Target, an ArsC/Spx/MgsR family protein from Lactococcus petauri: MIKVYIRIGCTSCYNTIDWFEKYKIKIKIIDINDITKRDLITALSYTTNGTRDLVKQRNRVTNKSRNKLKLLNEMNFNEGLCYLKSNTDILRSPIVLDKEKIVVGYNRDELRMFLSPEYKKCIIH

Starting antibody Fv (heavy-chain residues prefixed H:, light-chain L:, target residues unprefixed, each chain numbered sequentially): VH: EVQLVESGGGLVQPGGSLRLSCAASGFTVSDYRIHWVRQAPGKGLEWVASIATSLGTISYADSVKGRFTISADTSKNTAYLQMNSLRAEDTAVYYCARQPLPYYSDKPIDYWGQGTLVTVSS VL: DIQMTQSPSSLSASVGDRVTITCRASQSIYYYLAWYQQKPGKAPKLLIYSADTLQSGVPSRFSGSRSGTDFTLTISSLQPEDFATYYCQQYFLTINTFGQGTKVEIK

The two are predicted to dock like this:
Amino acid sequence: MIKVYIRIGCTSCYNTIDWFEKYKIKIKIIDINDITKRDLITALSYTTNGTRDLVKQRNRVTNKSRNKLKLLNEMNFNEGLCYLKSNTDILRSPIVLDKEKIVVGYNRDELRMFLSPEYKKCIIH
Amino acid sequence: EVQLVESGGGLVQPGGSLRLSCAASGFTVSDYRIHWVRQAPGKGLEWVASIATSLGTISYADSVKGRFTISADTSKNTAYLQMNSLRAEDTAVYYCARQPLPYYSDKPIDYWGQGTLVTVSS
Amino acid sequence: DIQMTQSPSSLSASVGDRVTITCRASQSIYYYLAWYQQKPGKAPKLLIYSADTLQSGVPSRFSGSRSGTDFTLTISSLQPEDFATYYCQQYFLTINTFGQGTKVEIK
């Protein structure tokens, strides 16, 4: 099951959903604030750079969010996981997640991984 | 058998407070999103608030933000609505309702209680 | 916030008639639209969810459809027990909105 974590008012989120609808790919749309610790762990396991790949850039956020990002950098894995679950406002959106792969943000090139069994074979494992 | 039983309604003066309870049976409150939905006499349905304790999310309608607080006690399998600073326009039947969590279903509210009447009047 | 504009506010129809009720969302809610039936003095009952999926135990004369942000509940052949008020509900994400309701009366 492909999960698409979104927030209201997010243009990239709507573009991503519309892309899946265009290609008639079934997805489950979930409020990003409802993201579970289990899915955060799964998402992190697919990233190259850990939490850095899942959170907003420091130079593009409010001072409150910038402080949250600074604190996150000083935490161990378990502390950081709990912190993200309690501070979902710092997560990037959309987050597209299935059993095998992740796409963060609206990225048509990466989304094509959901079209071809050959791309799925390269990513499965 | 799934049941939702609301209680705590009654007559209250403007500016007063009430706490509504929603006792659940036949399911575990923490496995669902619990909603409060109200209906003023002769009027339509108005969503008020929701809580998903397992997901840690709470949401409110703009009309009640800052005045109402939704909560749950999972050990008692009960949800609550604390209503403060009540106004005449808060007069309604208040329904407790449940919704499957998004990971398991695309369903909205699938079961409703019978409601409890709140009357805000001098 | 997402507004739901439901129409008509009331209608009169005869047993056997095809009845159509519409809701329009002020923005995209995708397929996250439900239809409820409410009889006087009773809690609402779920009829349709995900825009077009029939709830278990609901008669097949009820159906739903979606075209963009426009949603339709259809009763193909109105029965005496279908006198009620019908509400649409958007449930896109965690904020919910009901339509104003449509009262269906028999003539």
């Amino acid at each position: 099951m492909i999960k698409v974590y979104i927030r209201i008012g997010c243009t990239s989120c709507y573009n991503t959903i519309d892309w899946f609808e265009k290609y008639k790919i079934k997805i489950k749309i979930i409020d990003i604030n409802d993201i579970t610790k289990r899915d955060l762990i799964t998402a992190l396991s697919y990233t190259t750079n850990g939490t850095r790949d899942l959170v907003k850039q420091r130079n593009r956020v409010t001072n409150k969010s910038r402080n949250k990002l600074k604190l996150l950098n000083e935490m161990n894995f378990n502390e950081g996981l709990c912190y993200l679950k309690s501070n979902t406002d710092i997560l990037r959106s959309p987050i597209v997640l299935d059993k095998e792969k992740i796409v963060v943000g609206y990225n048509r090139d990466e989304l094509r991984m959901f079209l071809s069994p050959e791309y799925k074979k390269c990513i499965i494992h | 058998e799934v049941q939702l039983v609301e209680s705590g309604g009654g007559l209250v003066q403007p500016g007063g407070s009430l706490r509504l309870s929603c006792a659940a049976s036949g399911f575990t409150v923490s496995d669902y999103r619990i909603h409060w939905v109200r209906q003023a006499p002769g009027k339509g349905l108005e969503w008020v608030a929701s809580i998903a304790t397992s997901l840690g999310t709470i949401s409110y309608a703009d009309s009640v933000k800052g005045r109402f607080t939704i909560s749950a006690d999972t050990s008692k399998n009960t949800a609550y609505l604390q209503m403060n600073s009540l106004r005449a326009e808060d007069t309604a039947v208040y329904y407790c309702a449940r919704q499957p969590l998004p990971y398991y279903s695309d369903k909205p509210i699938d079961y409703w209680g019978q409601g409890t009447l709140v009357t805000v009047s001098s | 916030d997402i507004q739901m504009t439901q129409s008509p506010s009331s209608l009169s129809a005869s047993v056997g008639d095809r009845v159509t009720i519409t809701c329009r969302a002020s923005q995209s809610i995708y397929y996250y639209l439900a239809w409820y039936q409410q009889k006087p003095g009773k809690a609402p009952k779920l009829l349709i969810y995900s825009a077009d999926t029939l709830q278990s135990g609901v008669p097949s004369r009820f159906s739903g459809s979606r075209s963009g942000t426009d949603f339709t509940l259809t009763i193909s052949s109105l029965q005496p027990e279908d006198f009620a008020t019908y509400y649409c509900q958007q449930y896109f994400l965690t904020i919910n909105t009901f339509g104003q309701g449509t009262k269906v009366e028999i003539k």

All structures and outcomes below are computed predictions, and none has been tested experimentally.

## Variant H:T57I

H:T57I is expected to weaken the complex with the target greatly relative to the parent, the best design so far, which is here the starting Fv. In CDR-H2, H:Thr57 rests against Asn33 and Asp34 in a target helix and hydrogen bonds to Asp34. Isoleucine is also β-branched, but it is larger and has no hydroxyl. The variant cannot be placed reliably on the target, so its contacts are unknown; a plausible inference is that this polar site needs a small hydrogen-bonding side chain. The swap is dropped.

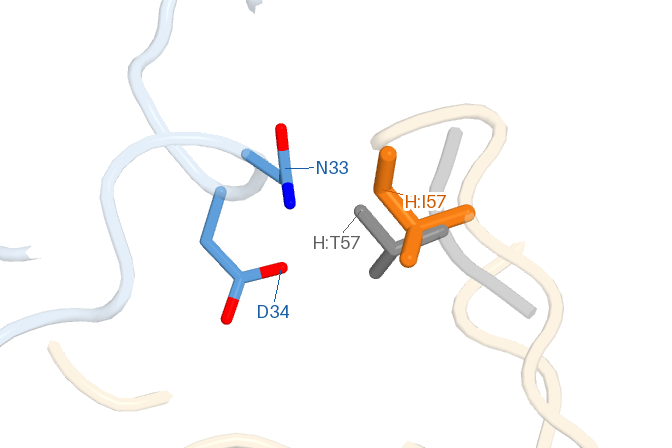
H:T57I beside target Asn33 and Asp34, with the old side chain in gray, the new one in orange and target residues in blue. Here and below, any dashes link polar atoms that lie close in one sampled model; only those that persist from model to model count as bonds in the text.

## Variant L:F92H

The L:F92H variant is likely to bind the target far less avidly than the parent. L:Phe92, in CDR-L3, lies against a hydrophobic patch formed by Ile6, Ile8, Tyr14 and Ile29. Histidine keeps a flat ring but is smaller and more polar, and the modelled binding geometry becomes uncertain. The patch probably offers little to repay the cost of removing water from an imidazole. Phenylalanine is retained.

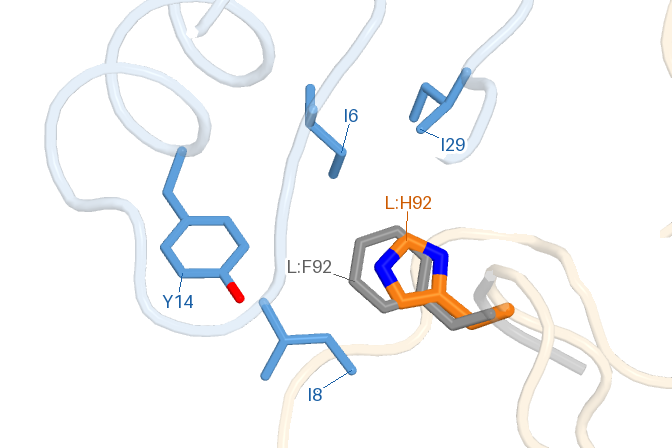
L:F92H with target Ile6, Ile8, Tyr14 and Ile29.

## Variant H:Y103F

In predicted binding, the H:Y103F variant is essentially unchanged. H:Tyr103 of CDR-H3 contacts Ile30 and Thr36 and hydrogen bonds to the backbone of Asp34. Phenylalanine gives up that bond while preserving the packing, which suggests that the ring matters more than the hydroxyl in this parent. With no gain, the swap is not carried forward.

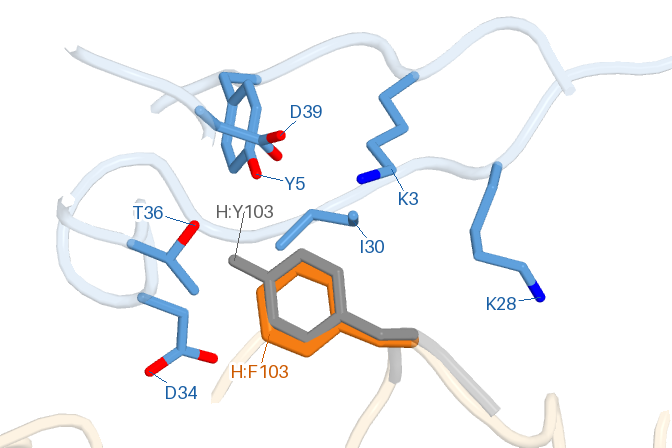
H:Y103F among target Lys3, Tyr5, Lys28, Ile30, Asp34, Thr36 and Asp39.

## Variant H:T57K

Carrying H:T57K, the binder is predicted to attach to the target much less firmly. Lysine might seem a natural partner for acidic Asp34, yet it only grazes Asn33 and Asp34, and the threonine's close packing and hydrogen bond are gone. Together with H:T57I, this suggests that the position needs a short polar group at the right distance, for which neither hydrophobic bulk nor a long, flexible cation substitutes. Threonine stays.

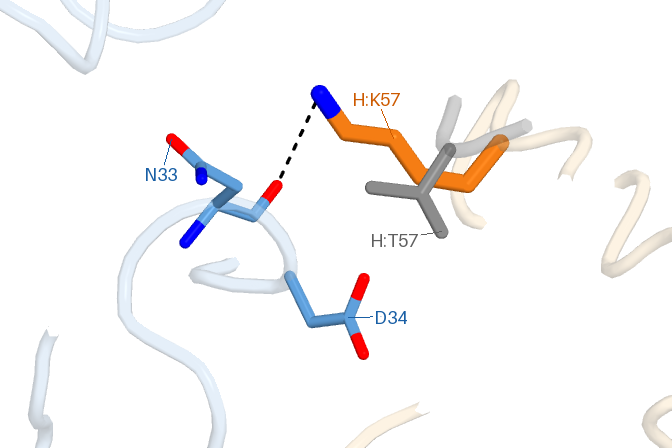
H:T57K next to target Asn33 and Asp34.

## Variant L:Y30W

With L:Y30W installed, the binder is expected to be about equivalent to the parent. L:Tyr30, in CDR-L1, covers Ile17, Glu21 and Ile29 and hydrogen bonds to Asp18. Tryptophan keeps the Ile17 contact and a hydrogen bond to Asp18, while trading Glu21 and Ile29 for Tyr14. Either large aromatic residue with a donor group appears to suit this surface. The parent is kept.

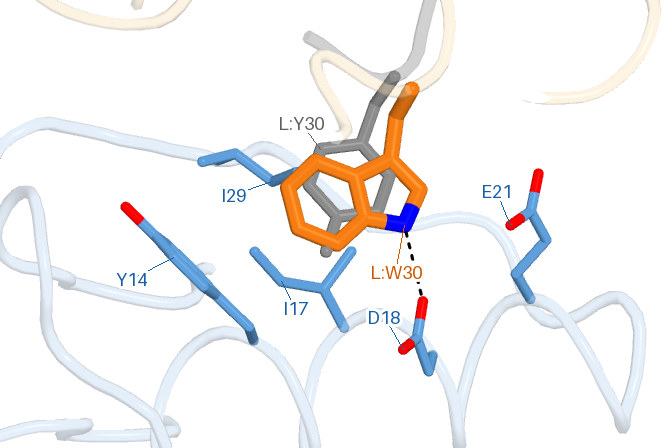
L:Y30W with target Tyr14, Ile17, Asp18, Glu21 and Ile29.

## Variant L:Y32T

L:Y32T is expected to leave the strength of the complex about unchanged. L:Tyr32, also in CDR-L1, leans on Ile29 in a target strand and hydrogen bonds to its backbone, whereas the shorter threonine makes no persistent contact with the target. The contacts do not explain why this loss is tolerated. The swap is not adopted.

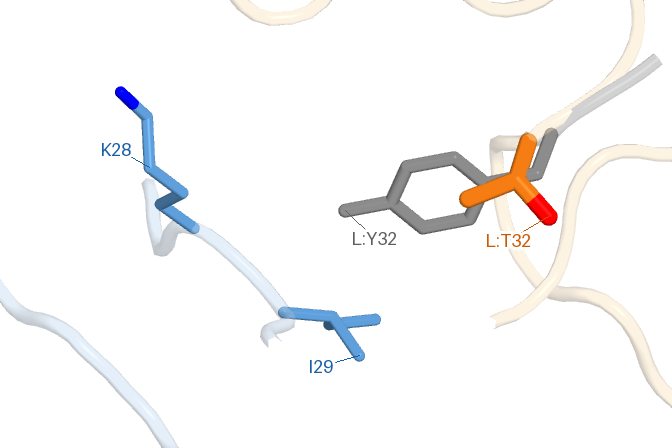
L:Y32T near target Lys28 and Ile29.

## Variant L:N96L

The L:N96L variant is likely to bind the target more avidly than the parent. Neither asparagine nor leucine at this CDR-L3 position touches the target consistently, so direct contacts cannot account for the gain. A hydrophobic side chain might settle the loop or its packing within the Fv, although that is conjecture. This variant becomes the parent.

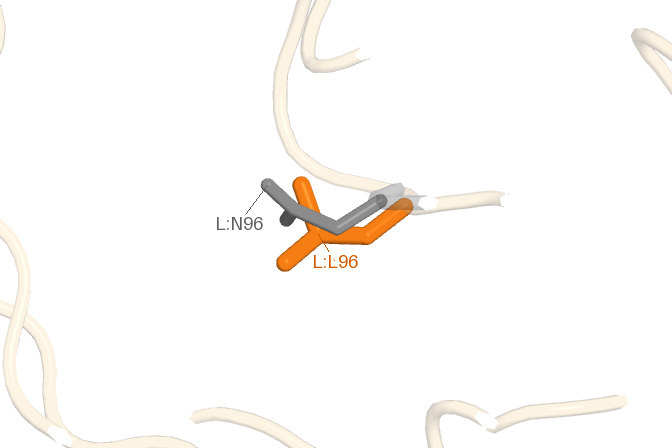
L:N96L, with no target residue close enough to be drawn.

## Variant H:L55N

In predicted binding, the H:L55N variant is severely impaired. H:Leu55 of CDR-H2 sits against Asp34, and its backbone hydrogen bonds to Lys85. Asparagine replaces these interactions with hydrogen bonds to Asp34 and the backbone of Asn33. Meanwhile, neighbouring H:Thr57 loses both its packing against those residues and its bond to Asp34. The new polar contacts appear to come at the expense of the loop's original seating, and the swap is discarded.

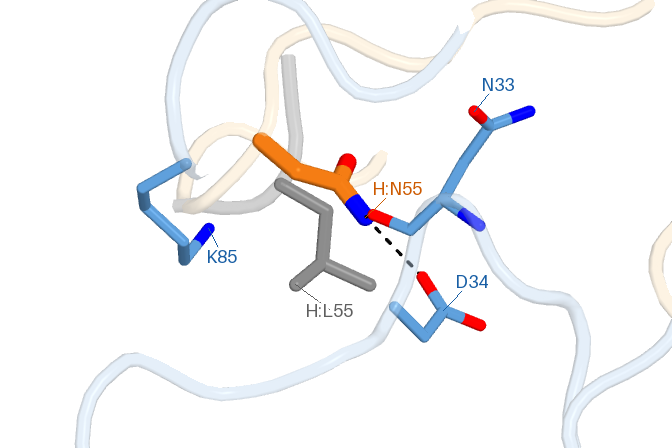
H:L55N with target Asn33, Asp34 and Lys85, the old binder laid onto the new pose.

## Variant H:R33K

Carrying H:R33K, the binder is predicted to hold the target far less firmly. H:Arg33, in CDR-H1, forms a salt bridge with Asp34, and lysine does too. However, H:Thr57 no longer nestles against Asn33 and Asp34, and H:Tyr103 loses a hydrogen bond to Tyr5 that it makes in the current parent. Charge alone is apparently insufficient: the reach and planar shape of arginine's guanidinium may keep the surrounding contacts aligned. Arginine is retained.

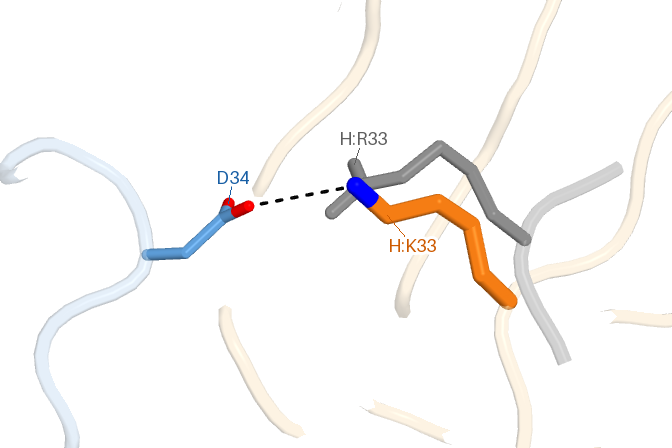
H:R33K and target Asp34.

## Variant H:D106I

With H:D106I installed, the binder is expected to prove greatly inferior. H:Asp106 of CDR-H3 forms a salt bridge with Lys28 on a target strand. Isoleucine cannot pair with that charge, and the variant has no dependable modelled placement on the target. Loss of the ion pair is a likely cause, although this swap alone cannot separate it from the added hydrophobic bulk. The parent stands.

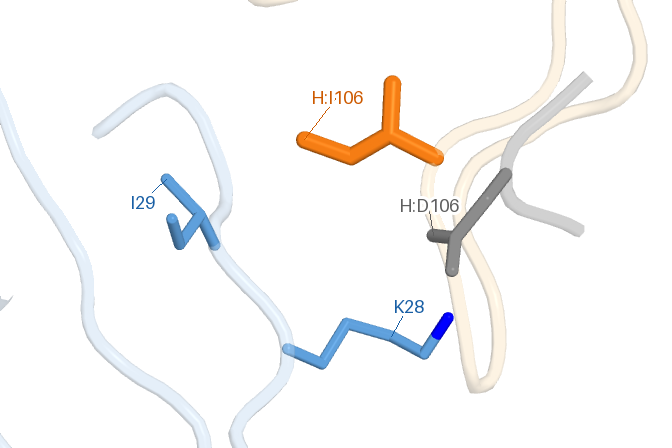
H:D106I with target Lys28 and Ile29, the variant laid onto the earlier design's pose.

## Variant H:Y103W

H:Y103W is expected to weaken the complex with the target. In the current parent, H:Tyr103 contacts Lys3, Ile30 and Thr36 and hydrogen bonds to Tyr5 and the backbone of Asp34. Tryptophan touches all of these residues but makes neither hydrogen bond. Since phenylalanine was tolerated without a hydroxyl, albeit in an earlier parent, the bulkier indole may simply fit less well than a six-membered ring. Tyrosine stays.

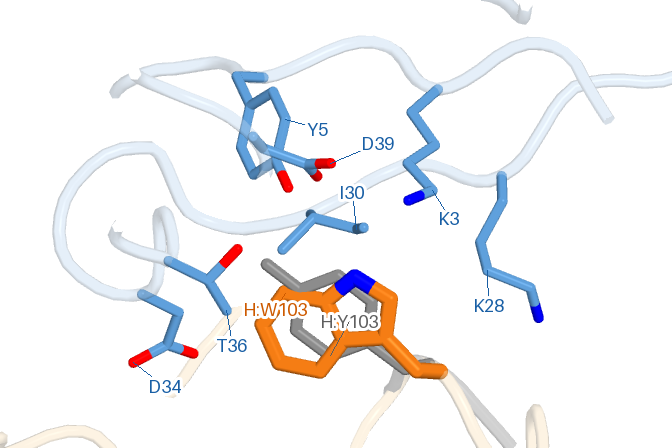
H:Y103W among target Lys3, Tyr5, Lys28, Ile30, Asp34, Thr36 and Asp39.

## Variant H:D106G

The H:D106G variant is likely to bind much less avidly than the parent. Glycine removes the salt bridge to Lys28 and has no lasting target contact of its own. Nearby, H:Tyr103 gains a backbone hydrogen bond to Lys28 but loses its bond to Tyr5. Glycine may also loosen the loop, but the similar outcome with isoleucine points to the missing carboxylate as the shared cause. The swap is dropped.

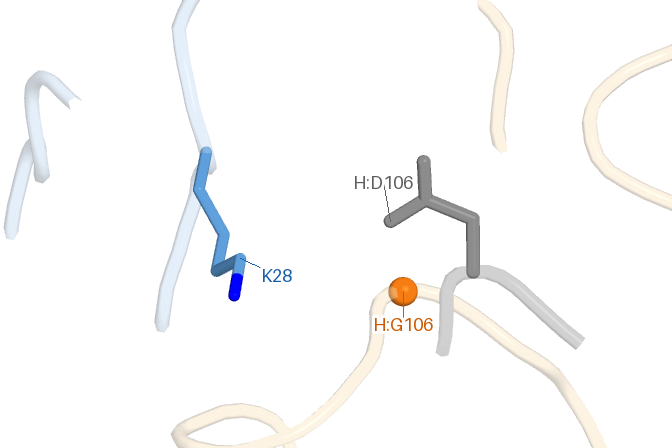
H:D106G and target Lys28.

## Variant L:T94N

In predicted binding, the L:T94N variant is improved. L:Thr94, in CDR-L3, touches Asp31 and hydrogen bonds to it. Asparagine remains against Asp31, bonding to it through the binder's backbone, and adds a hydrogen bond to Asp34. The longer amide side chain probably helps by letting the light chain reach the aspartate already engaged by the heavy chain. The swap joins L:N96L in the new parent.

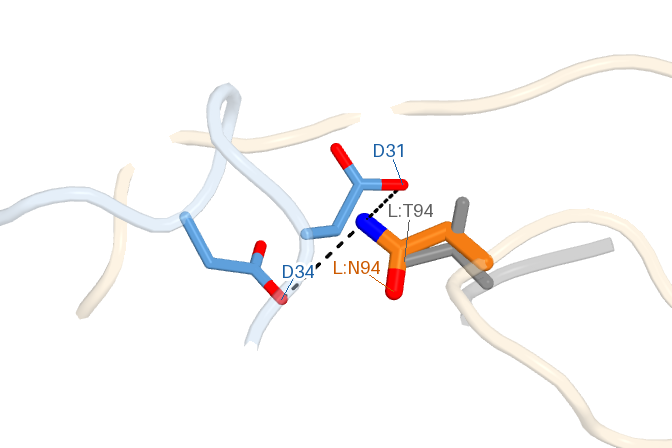
L:T94N with target Asp31 and Asp34.

## Variant H:P102R

Carrying H:P102R, the binder is predicted to attach to the target more firmly. H:Pro102 of CDR-H3 rests on Ile30 and makes a backbone hydrogen bond to Lys28. Arginine keeps that bond, lies along Lys28 instead of Ile30, and hydrogen bonds to the backbone of Ile29, with no salt bridge involved.

Elsewhere, H:Tyr103 gains contact with Asp34 and a bond to the Thr36 backbone, and L:Tyr30 gains contact with Ile27, while L:Phe92 loses Ile8. The benefit may come from both the extra grip on the target strand and this wider resettling. The variant becomes the parent.

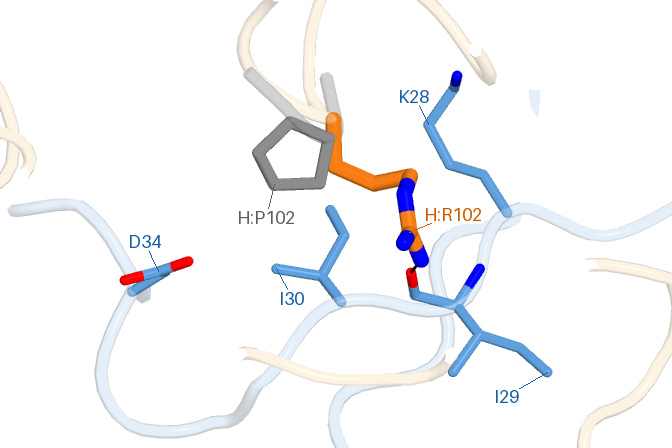
H:P102R with target Lys28, Ile29, Ile30 and Asp34.

## Variant L:Y30I

With L:Y30I installed, the binder is expected to prove inferior. In this parent, L:Tyr30 spans Ile17, Glu21, Ile27 and Ile29 and hydrogen bonds to the backbone of Ile27. Isoleucine retains only the Ile17 contact. Given that tryptophan was tolerated, the site seems to favor a broad ring with a hydrogen-bond donor over hydrophobicity alone. Tyrosine is retained.

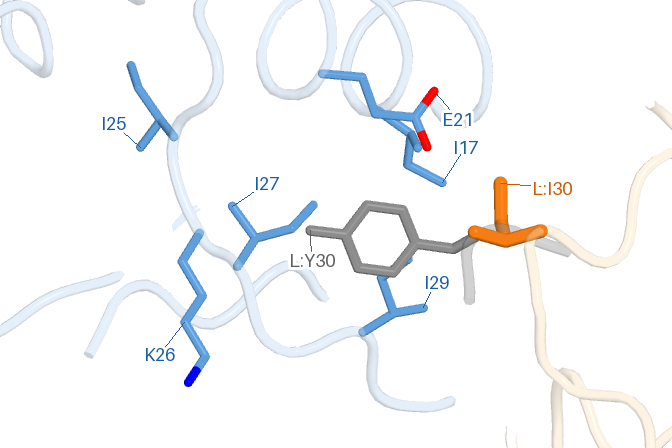
L:Y30I with target Ile17, Glu21, Ile25, Lys26, Ile27 and Ile29.

## Variant L:Q27M

L:Q27M is expected to leave the complex about as stable as before. L:Gln27, in CDR-L1, hydrogen bonds to Tyr14, whereas methionine makes a nonpolar contact with the same residue. The exchange appears roughly even, and the swap is not carried forward.

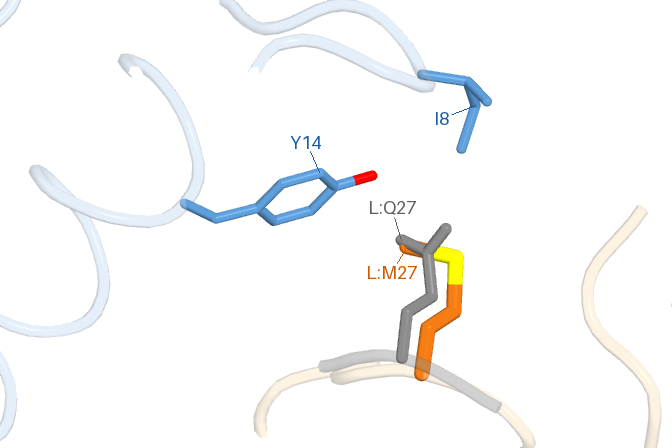
L:Q27M near target Ile8 and Tyr14.

## Final design

The best design is H:P102R + L:T94N + L:N96L. It is predicted to bind far better than the starting Fv, with a confidently modelled interface.

Final sequence: VH: EVQLVESGGGLVQPGGSLRLSCAASGFTVSDYRIHWVRQAPGKGLEWVASIATSLGTISYADSVKGRFTISADTSKNTAYLQMNSLRAEDTAVYYCARQPLRYYSDKPIDYWGQGTLVTVSS VL: DIQMTQSPSSLSASVGDRVTITCRASQSIYYYLAWYQQKPGKAPKLLIYSADTLQSGVPSRFSGSRSGTDFTLTISSLQPEDFATYYCQQYFLNILTFGQGTKVEIK

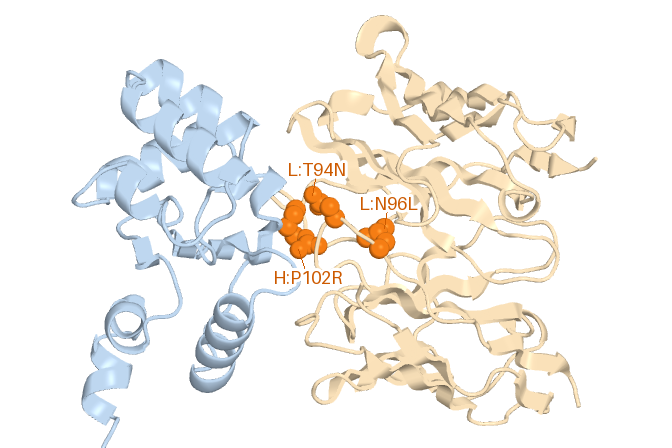
The whole final complex, with the target in pale blue, the binder in pale orange and the side chains that differ from the start as orange spheres.

## What the predictions favor

Around target Asn33 and Asp34, the predictions favor a precise arrangement: arginine at H:33 for the salt bridge, a small hydroxyl-bearing residue at H:57, leucine packing at H:55 and an asparagine amide at L:94. Along the strand from Lys28 to Ile30, they favor an acidic H:Asp106 opposite Lys28, H:Arg102 bonding to the target backbone, and tyrosine or phenylalanine at H:103.

On the light-chain side, the hydrophobic surface around Ile6, Tyr14, Ile17 and Ile29 is best served by a nonpolar ring at L:92 and a large aromatic donor at L:30. Leucine is preferred at L:96 despite lacking steady target contact, while L:27 and L:32 each tolerate the swap tried.

The changes to avoid are removing the charge at H:106, enlarging H:57 or H:103, making H:55 or L:92 polar, and replacing the ring at L:30 with a smaller aliphatic group. Near Asp34 in particular, a preserved charge or an added hydrogen bond is not predicted to help when neighbouring contacts are lost.